The antibody in this series covers a patch of strands and loops on a bacterial VOC domain-containing protein. The surface mixes greasy side chains with acidic ones and with backbone groups available for hydrogen bonding. Every structure here is modeled, so read each effect on binding as a prediction, not a measurement.

Target sequence: MKFTLVGMAVAAESPAASAAWFAEHFGFVVGVDLGWYVNTQHAEHPNLSLDFVQRDHASWPAVTRGRTVAGTLLAFLVADVDAEFARLSAAGLEVVLPPVTEPWGQRRFQLAGPDGLLVEVLQAVAPDPQWLAENGLGA

Starting antibody variable domains: VH: QVQLVQSGAEVKKPGASVKVSCKAFGYPFLIYYIHWVRQAPGQGLEWVGWIDTNDGATNYAQKFQGRVTMTRDTSISTAYMELSRLRSDDTAVYYCARSWRTRLDFHILDYWGQGTMVTVSS VL: DIQMTQSPSSVSASVGDRVTIACRASQSISIWVNWYQQRPGKAPQLLIYAANRLQSGVPSRFSGSGSGTDFTLTINSLQPEDFATYYCQQGQSLPLTFGGGTKLEIK

Backbone model:
Amino acid sequence: MKFTLVGMAVAAESPAASAAWFAEHFGFVVGVDLGWYVNTQHAEHPNLSLDFVQRDHASWPAVTRGRTVAGTLLAFLVADVDAEFARLSAAGLEVVLPPVTEPWGQRRFQLAGPDGLLVEVLQAVAPDPQWLAENGLGA
Amino acid sequence: QVQLVQSGAEVKKPGASVKVSCKAFGYPFLIYYIHWVRQAPGQGLEWVGWIDTNDGATNYAQKFQGRVTMTRDTSISTAYMELSRLRSDDTAVYYCARSWRTRLDFHILDYWGQGTMVTVSS
Amino acid sequence: DIQMTQSPSSVSASVGDRVTIACRASQSISIWVNWYQQRPGKAPQLLIYAANRLQSGVPSRFSGSGSGTDFTLTINSLQPEDFATYYCQQGQSLPLTFGGGTKLEIK
Repeated sequence: MKFTLVGMAVAAESPAASAAWFAEHFGFVVGVDLGWYVNTQHAEHPNLSLDFVQRDHASWPAVTRGRTVAGTLLAFLVADVDAEFARLSAAGLEVVLPPVTEPWGQRRFQLAGPDGLLVEVLQAVAPDPQWLAENGLGA
Repeated sequence: QVQLVQSGAEVKKPGASVKVSCKAFGYPFLIYYIHWVRQAPGQGLEWVGWIDTNDGATNYAQKFQGRVTMTRDTSISTAYMELSRLRSDDTAVYYCARSWRTRLDFHILDYWGQGTMVTVSS
Repeated sequence: DIQMTQSPSSVSASVGDRVTIACRASQSISIWVNWYQQRPGKAPQLLIYAANRLQSGVPSRFSGSGSGTDFTLTINSLQPEDFATYYCQQGQSLPLTFGGGTKLEIK
């Protein structure tokens, strides 16, 4: 499959508010606003689209309308996870997992995003050699 | 502030080529298409084509196929339109305009350059 | 190609009047019509997008309506600065196409 744009549509109570949240805190740029649909893109990742669609809108299949986001996590891999935590927590965003270093080689934290969307910010770090051995992944 | 600034007026002879530039300010260049639209004196608007500034893909109106080339230089946020084998009925103001790149794939020309007059006369 | 038929080609009206301009697409374009204002010697400016959404900074006396093939632009309480040519444009498919324009003259 060849494609020029990959996009995710996220159910939102207020598409404009969700788009603004990502624009303010994660550097997304708000594009077209149809009320029920707001598109965003990121200047450094022009092949990625993050769109917000009002959760009751008829463009959703009837069985999915009115639902909040579930079972979905949007992750950002960054150079300095602790710097991002300091910035985002100082901005008042709701932290649901404080910074922790995981044995599989990530330092990460998680935020409550709009409408049930989990947002993770993480940095690659060296994994724990003992964990690797216990899971059959040691070199 | 969003702004598209175009190169200055051109006077050309039939058979020549012209290259018009459109420099973008105040917005991320790679996440918008640049369209070119022309307007002959006293007439309406005619779409010439567009370029995807990210990957350089183009789409031209059939009337201009084989005579128009659209390019961009992403390092200076500038789009170009070159029209070759000019004839007198190519005399027009040439505008650049941007549109959102959206998953819905519809086109809204929300900001326009000031226009570039191209006069073709012998 | 989708043809856009715009009427009337010109309108004479007084300040304070209500003006309506029509645009018809040769096939359904859903809501994907945009309206532009062009003042003499100037570039076009977006007024309304997606049939009825006002562009930022456009006065509320401008409104748009319609879906499918028939669309209208309405100017309530015409002002002197509204003296211009107005164009509709379909944005659904390439090539983009414009209506022939409506020249609004103040009498």

Numbering runs sequentially along each chain. The first two heavy-chain binding loops sit around target P46. The third, CDR-H3, reaches across target G31, V32, Y37 and D51, while the light chain holds the target loop containing D33 and L34. Each mutant is built on and compared with the parent, meaning the best design so far.

## Mutant 1: Hydrophobic swaps

With heavy-chain L30->I + Y32->F + F106->L, the mutant is predicted to outperform the parent. Heavy-chain I30 still rests against target P46, L106 covers target V32 and L34 as the larger phenylalanine did, and position 32 makes no lasting contact either way.

Nearby, heavy-chain W100 takes over the contact with target V29 from heavy-chain I31, and heavy-chain R101 gains a backbone hydrogen bond to target Q41. CDR-H3 may be settling more snugly, though no single mutation can claim the credit. All three carry forward.

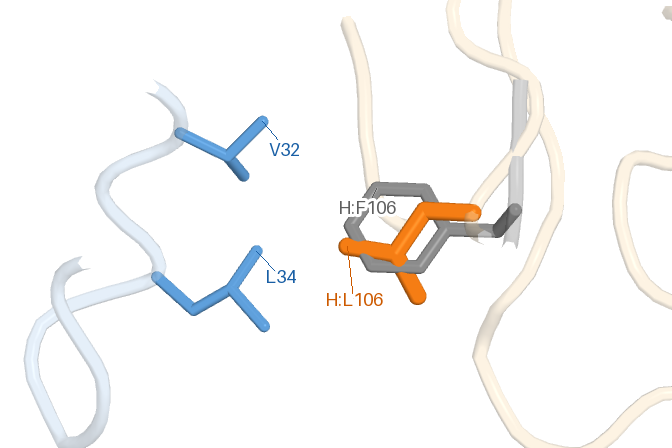
Heavy-chain F106->L beside target V32 and L34, with the old side chain gray, the new one orange and target residues blue. Only one of the repeated predictions is pictured each time, with dashes for its possible hydrogen bonds; some don't hold up in repeat predictions, and the text doesn't count them.

## Mutant 2: Trading polarity

The heavy-chain I30->Q + light-chain R53->I mutant honestly looks like a wash for predicted binding. Heavy-chain Q30 still touches target P46. Light-chain I53 keeps the contact with target L34 but gives up arginine's salt bridge and backbone hydrogen bond to target D33. Those polar links seem dispensable in this pairing, and the parent stays.

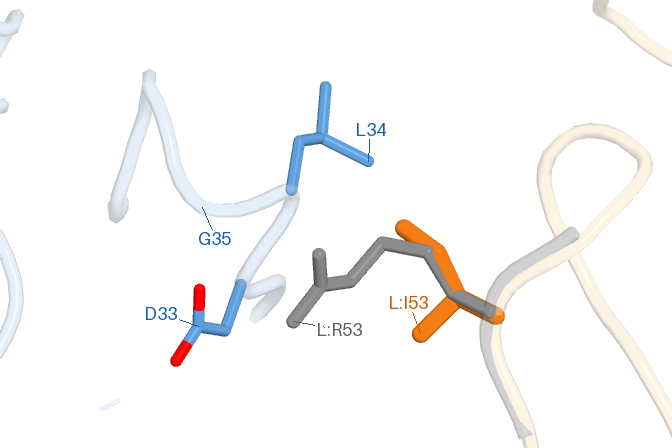
Light-chain R53->I beside target D33, L34 and G35.

## Mutant 3: Around an acidic loop

Here heavy-chain I30->Y + light-chain Y49->D + light-chain R53->L sharply lowers predicted binding. In the parent, both light-chain residues hydrogen bond to the backbone of target D33 and touch L34, while heavy-chain I30 meets target P46.

The mutant cannot be placed reliably, so its contacts are unknown. Adding an acid and removing a positive charge near target D33 could cause repulsion, but the bulky new tyrosine may also contribute.

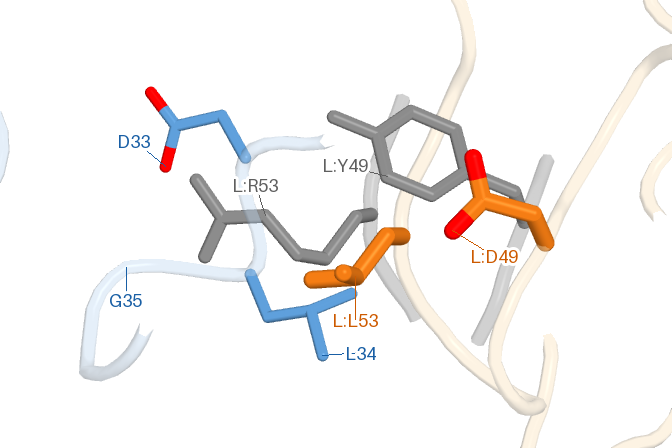
Light-chain Y49->D + R53->L near target D33, L34 and G35.

## Mutant 4: Asparagine and leucine

Next is heavy-chain I31->N + W100->L. Predicted affinity: much worse. Heavy-chain W100 spans target V29, G31 and V32, whereas leucine touches G31 and Q41. Heavy-chain N31 keeps target P46 but loses Q41, and heavy-chain T102 and I108 both leave target V32.

Glycine has no side chain, so target G31 offers a flat spot that plausibly suits a broad ring better than a branched leucine.

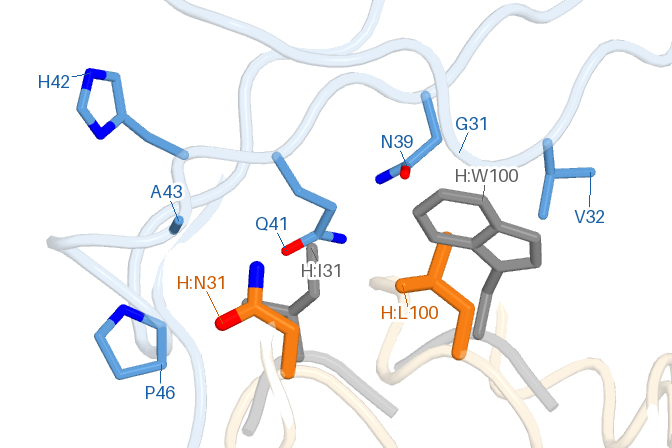
Heavy-chain I31->N + W100->L among target G31, V32, Q41 and P46.

## Mutant 5: Moving a ring along CDR-H3

As a result of heavy-chain W100->G + I108->Y, a great deal of predicted affinity is lost. Heavy-chain G100 only grazes the strand that tryptophan covered. Heavy-chain Y108 keeps target V32 and adds a hydrogen bond to the backbone of target D33, while the first heavy-chain loop picks up target V29 and G31. These additions apparently cannot replace the tryptophan.

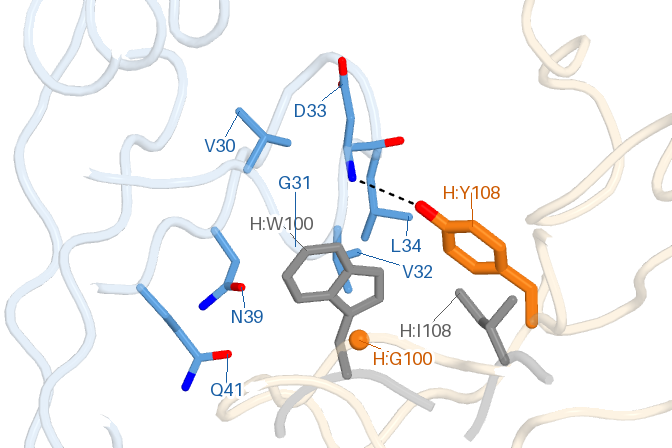
Heavy-chain W100->G + I108->Y along target G31, V32 and D33.

## Mutant 6: Shifting a branch point

If heavy-chain I30->L + I31->L goes ahead, the parent is expected to be outperformed. Heavy-chain position 30 meets target P46 with either residue. Heavy-chain L31 keeps isoleucine's contacts with target Q41 and P46 and extends to H42 and A43.

Leucine branches one carbon farther from the backbone, which may help it fit this loop. The contacts point to heavy-chain position 31, though it is not tested alone. Both mutations carry forward.

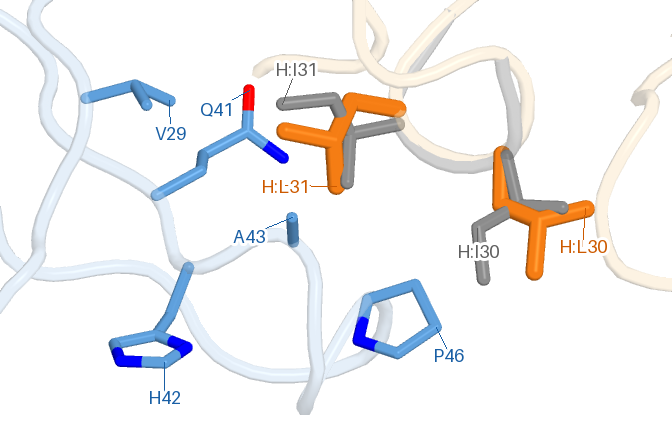
Heavy-chain I30->L + I31->L beside target Q41, H42, A43 and P46.

## Mutant 7: Serine and two rings

In the models, the heavy-chain T102->S + R103->W + I108->F mutant looks like a step backward. Heavy-chain W103 spreads over target L5, V6, G7 and S49, and replaces arginine's salt bridge to target D51 with a hydrogen bond. Heavy-chain S102 only skims target V32 and N39, where threonine sat firmly, and heavy-chain position 108 remains marginal.

Losing threonine's methyl group may matter, but the contacts give no clear answer.

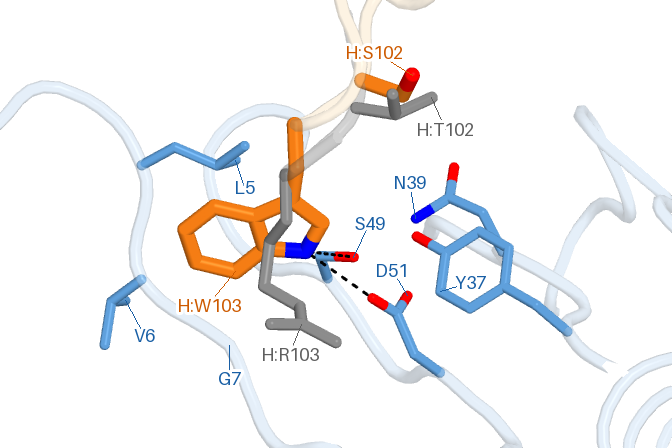
Heavy-chain T102->S + R103->W near target L5, G7, N39 and D51.

## Mutant 8: One change per chain

Here heavy-chain R101->Q + light-chain W32->F greatly lowers computed binding. Heavy-chain R101 hydrogen bonds to the backbone of target T4 and P46, a job suited to arginine's long reach and multiple donors. Glutamine loses those bonds and keeps just the backbone link to target Q41.

Light-chain F32 also loses tryptophan's contact with target L34, and light-chain R53 loosens its hold on that loop. Either site could account for the drop.

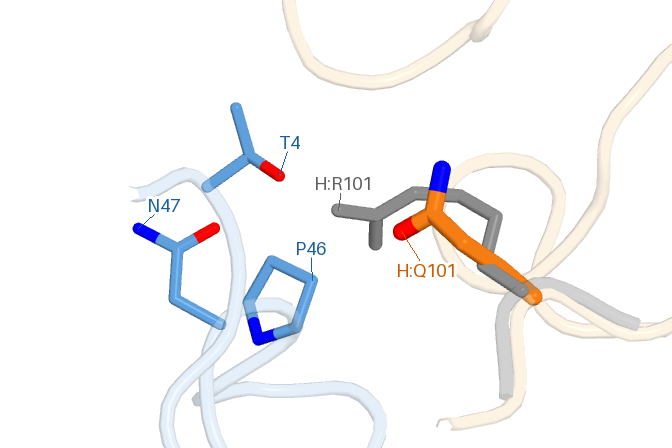
Heavy-chain R101->Q beside target T4, P46 and N47.

## Mutant 9: Tyrosine and phenylalanine

Next comes heavy-chain R103->Y + I108->F. Predicted affinity: about the same. Heavy-chain Y103 keeps target G7 and trades the salt bridge with D51 for a hydrogen bond and close contact. Heavy-chain F108 leans more firmly on target V32, while heavy-chain T102 loses target N39. The salt bridge appears replaceable, but the parent stays.

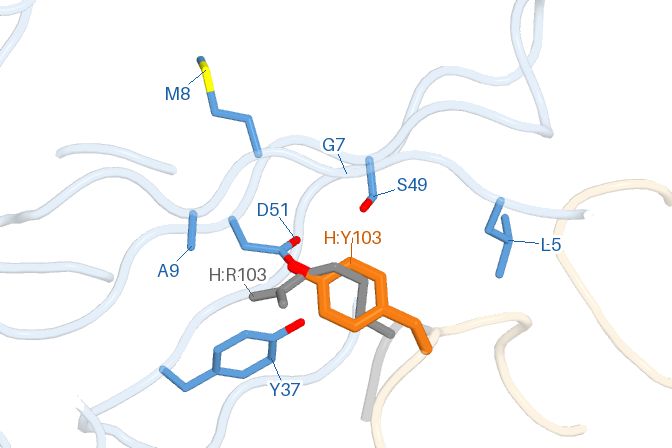
Heavy-chain R103->Y near target L5, G7 and D51.

## Mutant 10: Redistributing bulk

As a result of heavy-chain T102->Y + heavy-chain L104->V + light-chain R53->M, modeled affinity falls steeply. In the parent, heavy-chain T102 nestles against target V32 and N39, heavy-chain L104 meets target Y37, and light-chain R53 grips target D33 and L34. No dependable complex emerges for the mutant. Tyrosine may crowd the space threonine occupies, but that is a guess.

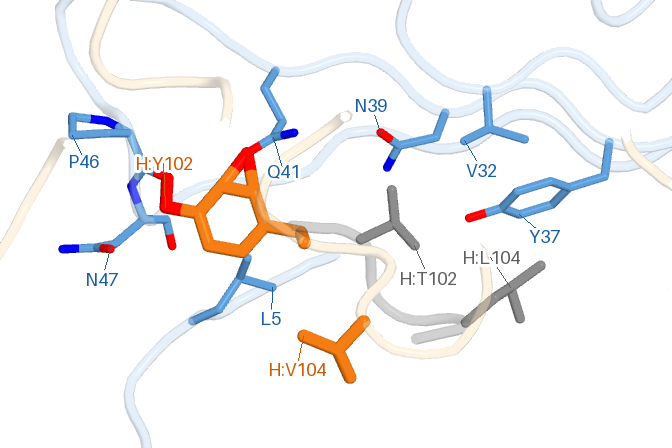
Heavy-chain T102->Y + L104->V among target V32, Y37 and N39.

## Mutant 11: Amide to acid

If heavy-chain N54->D + I108->V goes ahead, the parent is predicted to remain the better binder by far. Heavy-chain N54 touches target P46 and hydrogen bonds to N47, while heavy-chain I108 only brushes target V32.

The mutant's placement is uncertain. Aspartate has asparagine's shape but adds a charge and lacks its side-chain hydrogen bond donor, making it the likelier culprit.

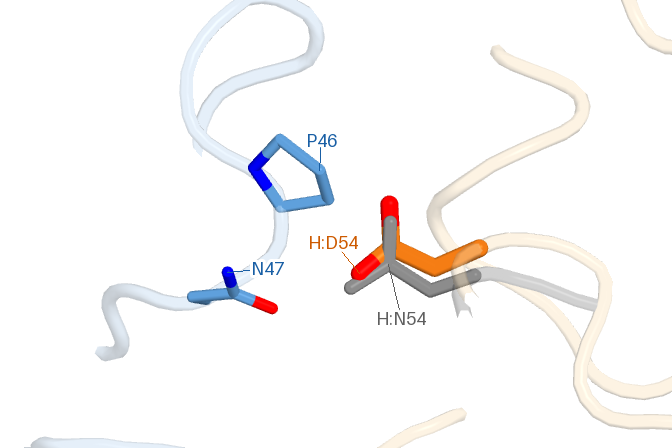
Heavy-chain N54->D beside target P46 and N47.

## Mutant 12: Relocating an arginine

Honestly, the heavy-chain W100->R + R103->Y mutant looks like a big step backward in predicted binding. Heavy-chain R100 hydrogen bonds to target N39, Q41 and the V29 backbone, but of tryptophan's packing across target V29 through V32, only V32 remains.

Heavy-chain Y103 again hydrogen bonds to target D51. Since mutant 9 tolerates that tyrosine, the likely lesson is that polar bonds do not make up for the missing tryptophan ring.

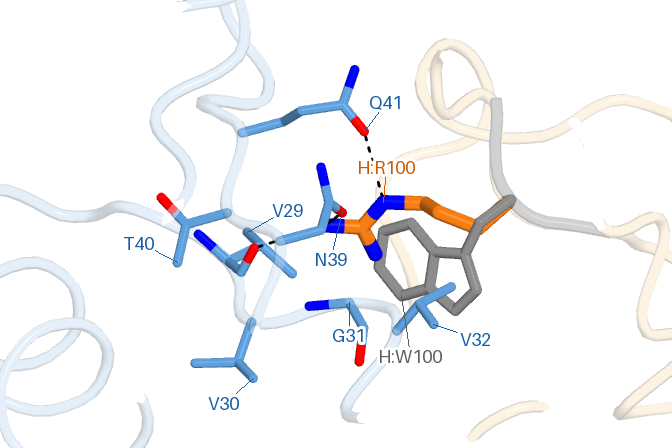
Heavy-chain W100->R beside target V29 through V32, N39 and Q41.

## Mutant 13: Valine and tryptophan

Here heavy-chain L104->V + light-chain R53->W lowers predicted binding. The shorter heavy-chain V104 still reaches target Y37. Light-chain W53 lies against target L34 and G35 without arginine's salt bridge or hydrogen bonds.

Mutant 2 sheds that arginine with no net cost, so tryptophan's bulk or valine's shorter reach may matter more than the lost charge.

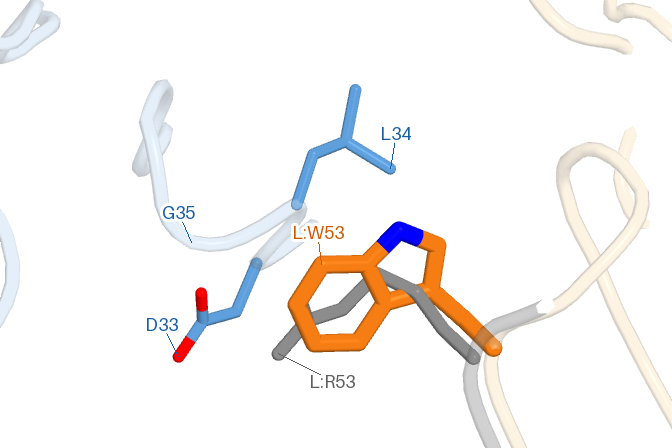
Light-chain R53->W beside target D33, L34 and G35.

## Mutant 14: Removing opposite charges

Next is heavy-chain R103->L + D105->G. Predicted affinity: improved. Heavy-chain L103 gives up the salt bridge to target D51, keeps G7 and adds the hydrophobic L5. Heavy-chain position 105 has no lasting target contact before or after, but its neighbor L104 now reaches target L34.

Leucine may suit this partly greasy patch because it covers it without stripping water from a charge, and glycine may let the loop adjust. Their effects cannot be separated, and both carry forward.

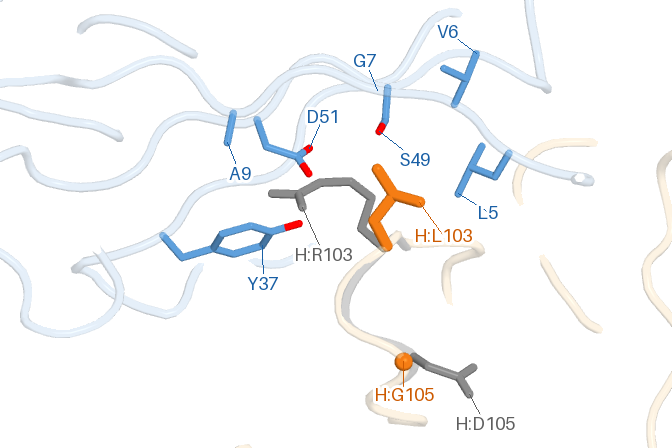
Heavy-chain R103->L + D105->G with target L5, G7, Y37 and D51.

## Mutant 15: Two arginines

As a result of heavy-chain R101->S + light-chain R53->Y, much of the predicted affinity is lost. In the parent, the heavy-chain arginine bonds to the backbone of target T4 and P46, and the light-chain one holds target D33 and L34. The mutant has no trustworthy binding geometry, but serine is probably too short to bridge target T4 and P46.

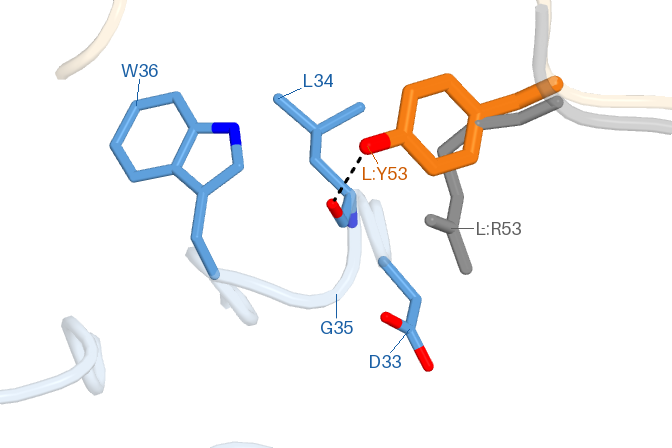
Light-chain R53->Y near target D33, L34, G35 and W36.

## Mutant 16: Phenylalanine and serine

If heavy-chain L31->F + R101->S goes ahead, the parent is expected to be the far stronger binder. Again the new contacts are unresolved. Phenylalanine may overfill leucine's place against target Q41, H42, A43 and P46. Still, every mutant that replaces heavy-chain R101 fares badly, which implicates its bonds to the target backbone without isolating them.

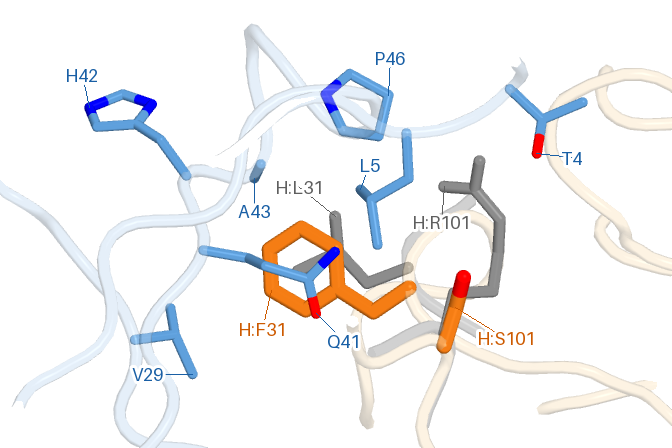
Heavy-chain L31->F + R101->S among target T4, Q41, H42, A43 and P46.

## Mutant 17: One aromatic for another

The heavy-chain D52->T + W100->F mutant looks like a large step backward in modeled binding. Heavy-chain T52 loses only aspartate's faint touch on target T4. Heavy-chain F100 keeps target G31 and picks up N39 and Q41, but leaves V29, V30 and V32.

Other heavy-chain residues partly fill in, while heavy-chain L104 loses target L34. Being aromatic seems insufficient here, and tryptophan's size probably matters too.

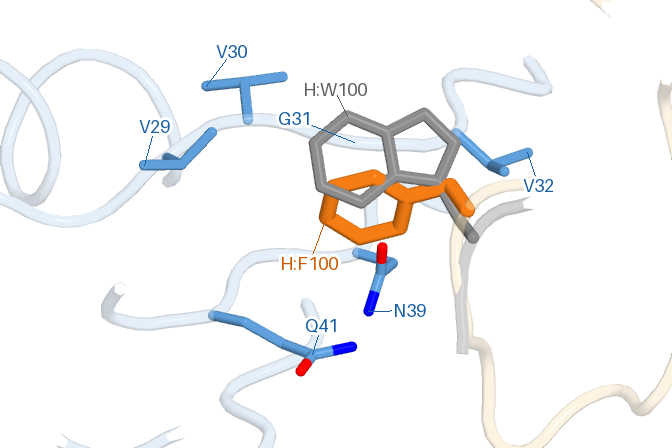
Heavy-chain W100->F beside target V29 through V32, N39 and Q41.

## What this target wants

Mutant 14 is the best design overall, with far better predicted binding than the start. It carries heavy-chain I31->L + Y32->F + R103->L + D105->G + F106->L. Heavy-chain position 30 is back to leucine, and the light chain is unchanged.

Final sequence: VH: QVQLVQSGAEVKKPGASVKVSCKAFGYPFLLFYIHWVRQAPGQGLEWVGWIDTNDGATNYAQKFQGRVTMTRDTSISTAYMELSRLRSDDTAVYYCARSWRTLLGLHILDYWGQGTMVTVSS VL: DIQMTQSPSSVSASVGDRVTIACRASQSISIWVNWYQQRPGKAPQLLIYAANRLQSGVPSRFSGSGSGTDFTLTINSLQPEDFATYYCQQGQSLPLTFGGGTKLEIK

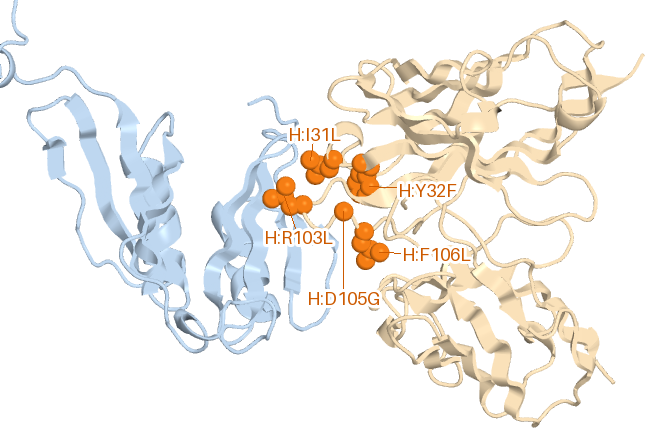
The final complex, with the target pale blue, the binder pale orange and side chains that differ from the start as orange spheres.

Every mutant combines mutations, so preferences at single positions are inferences. Most consistently, the predictions favor a broad tryptophan at heavy-chain 100, lying across target V29 through V32, and an arginine at heavy-chain 101, bonding to the backbone of target T4 and P46.

Around that pair they favor medium-sized hydrophobic side chains: heavy-chain L31 against target Q41 through A43 and P46, heavy-chain L103 against target L5 and G7, and heavy-chain L104 against target L34 and Y37, with a glycine next to it. They also support keeping heavy-chain N54 as a neutral partner for target N47, a compact heavy-chain T102 beside target N39, and light-chain W32 and Y49 around target L34.

The salt bridges to target D33 and D51 appear negotiable. The changes to avoid, on these predictions, are replacing heavy-chain W100 or R101, putting an acid at heavy-chain 54 or light-chain 49, and fitting large rings into heavy-chain 31 or 102.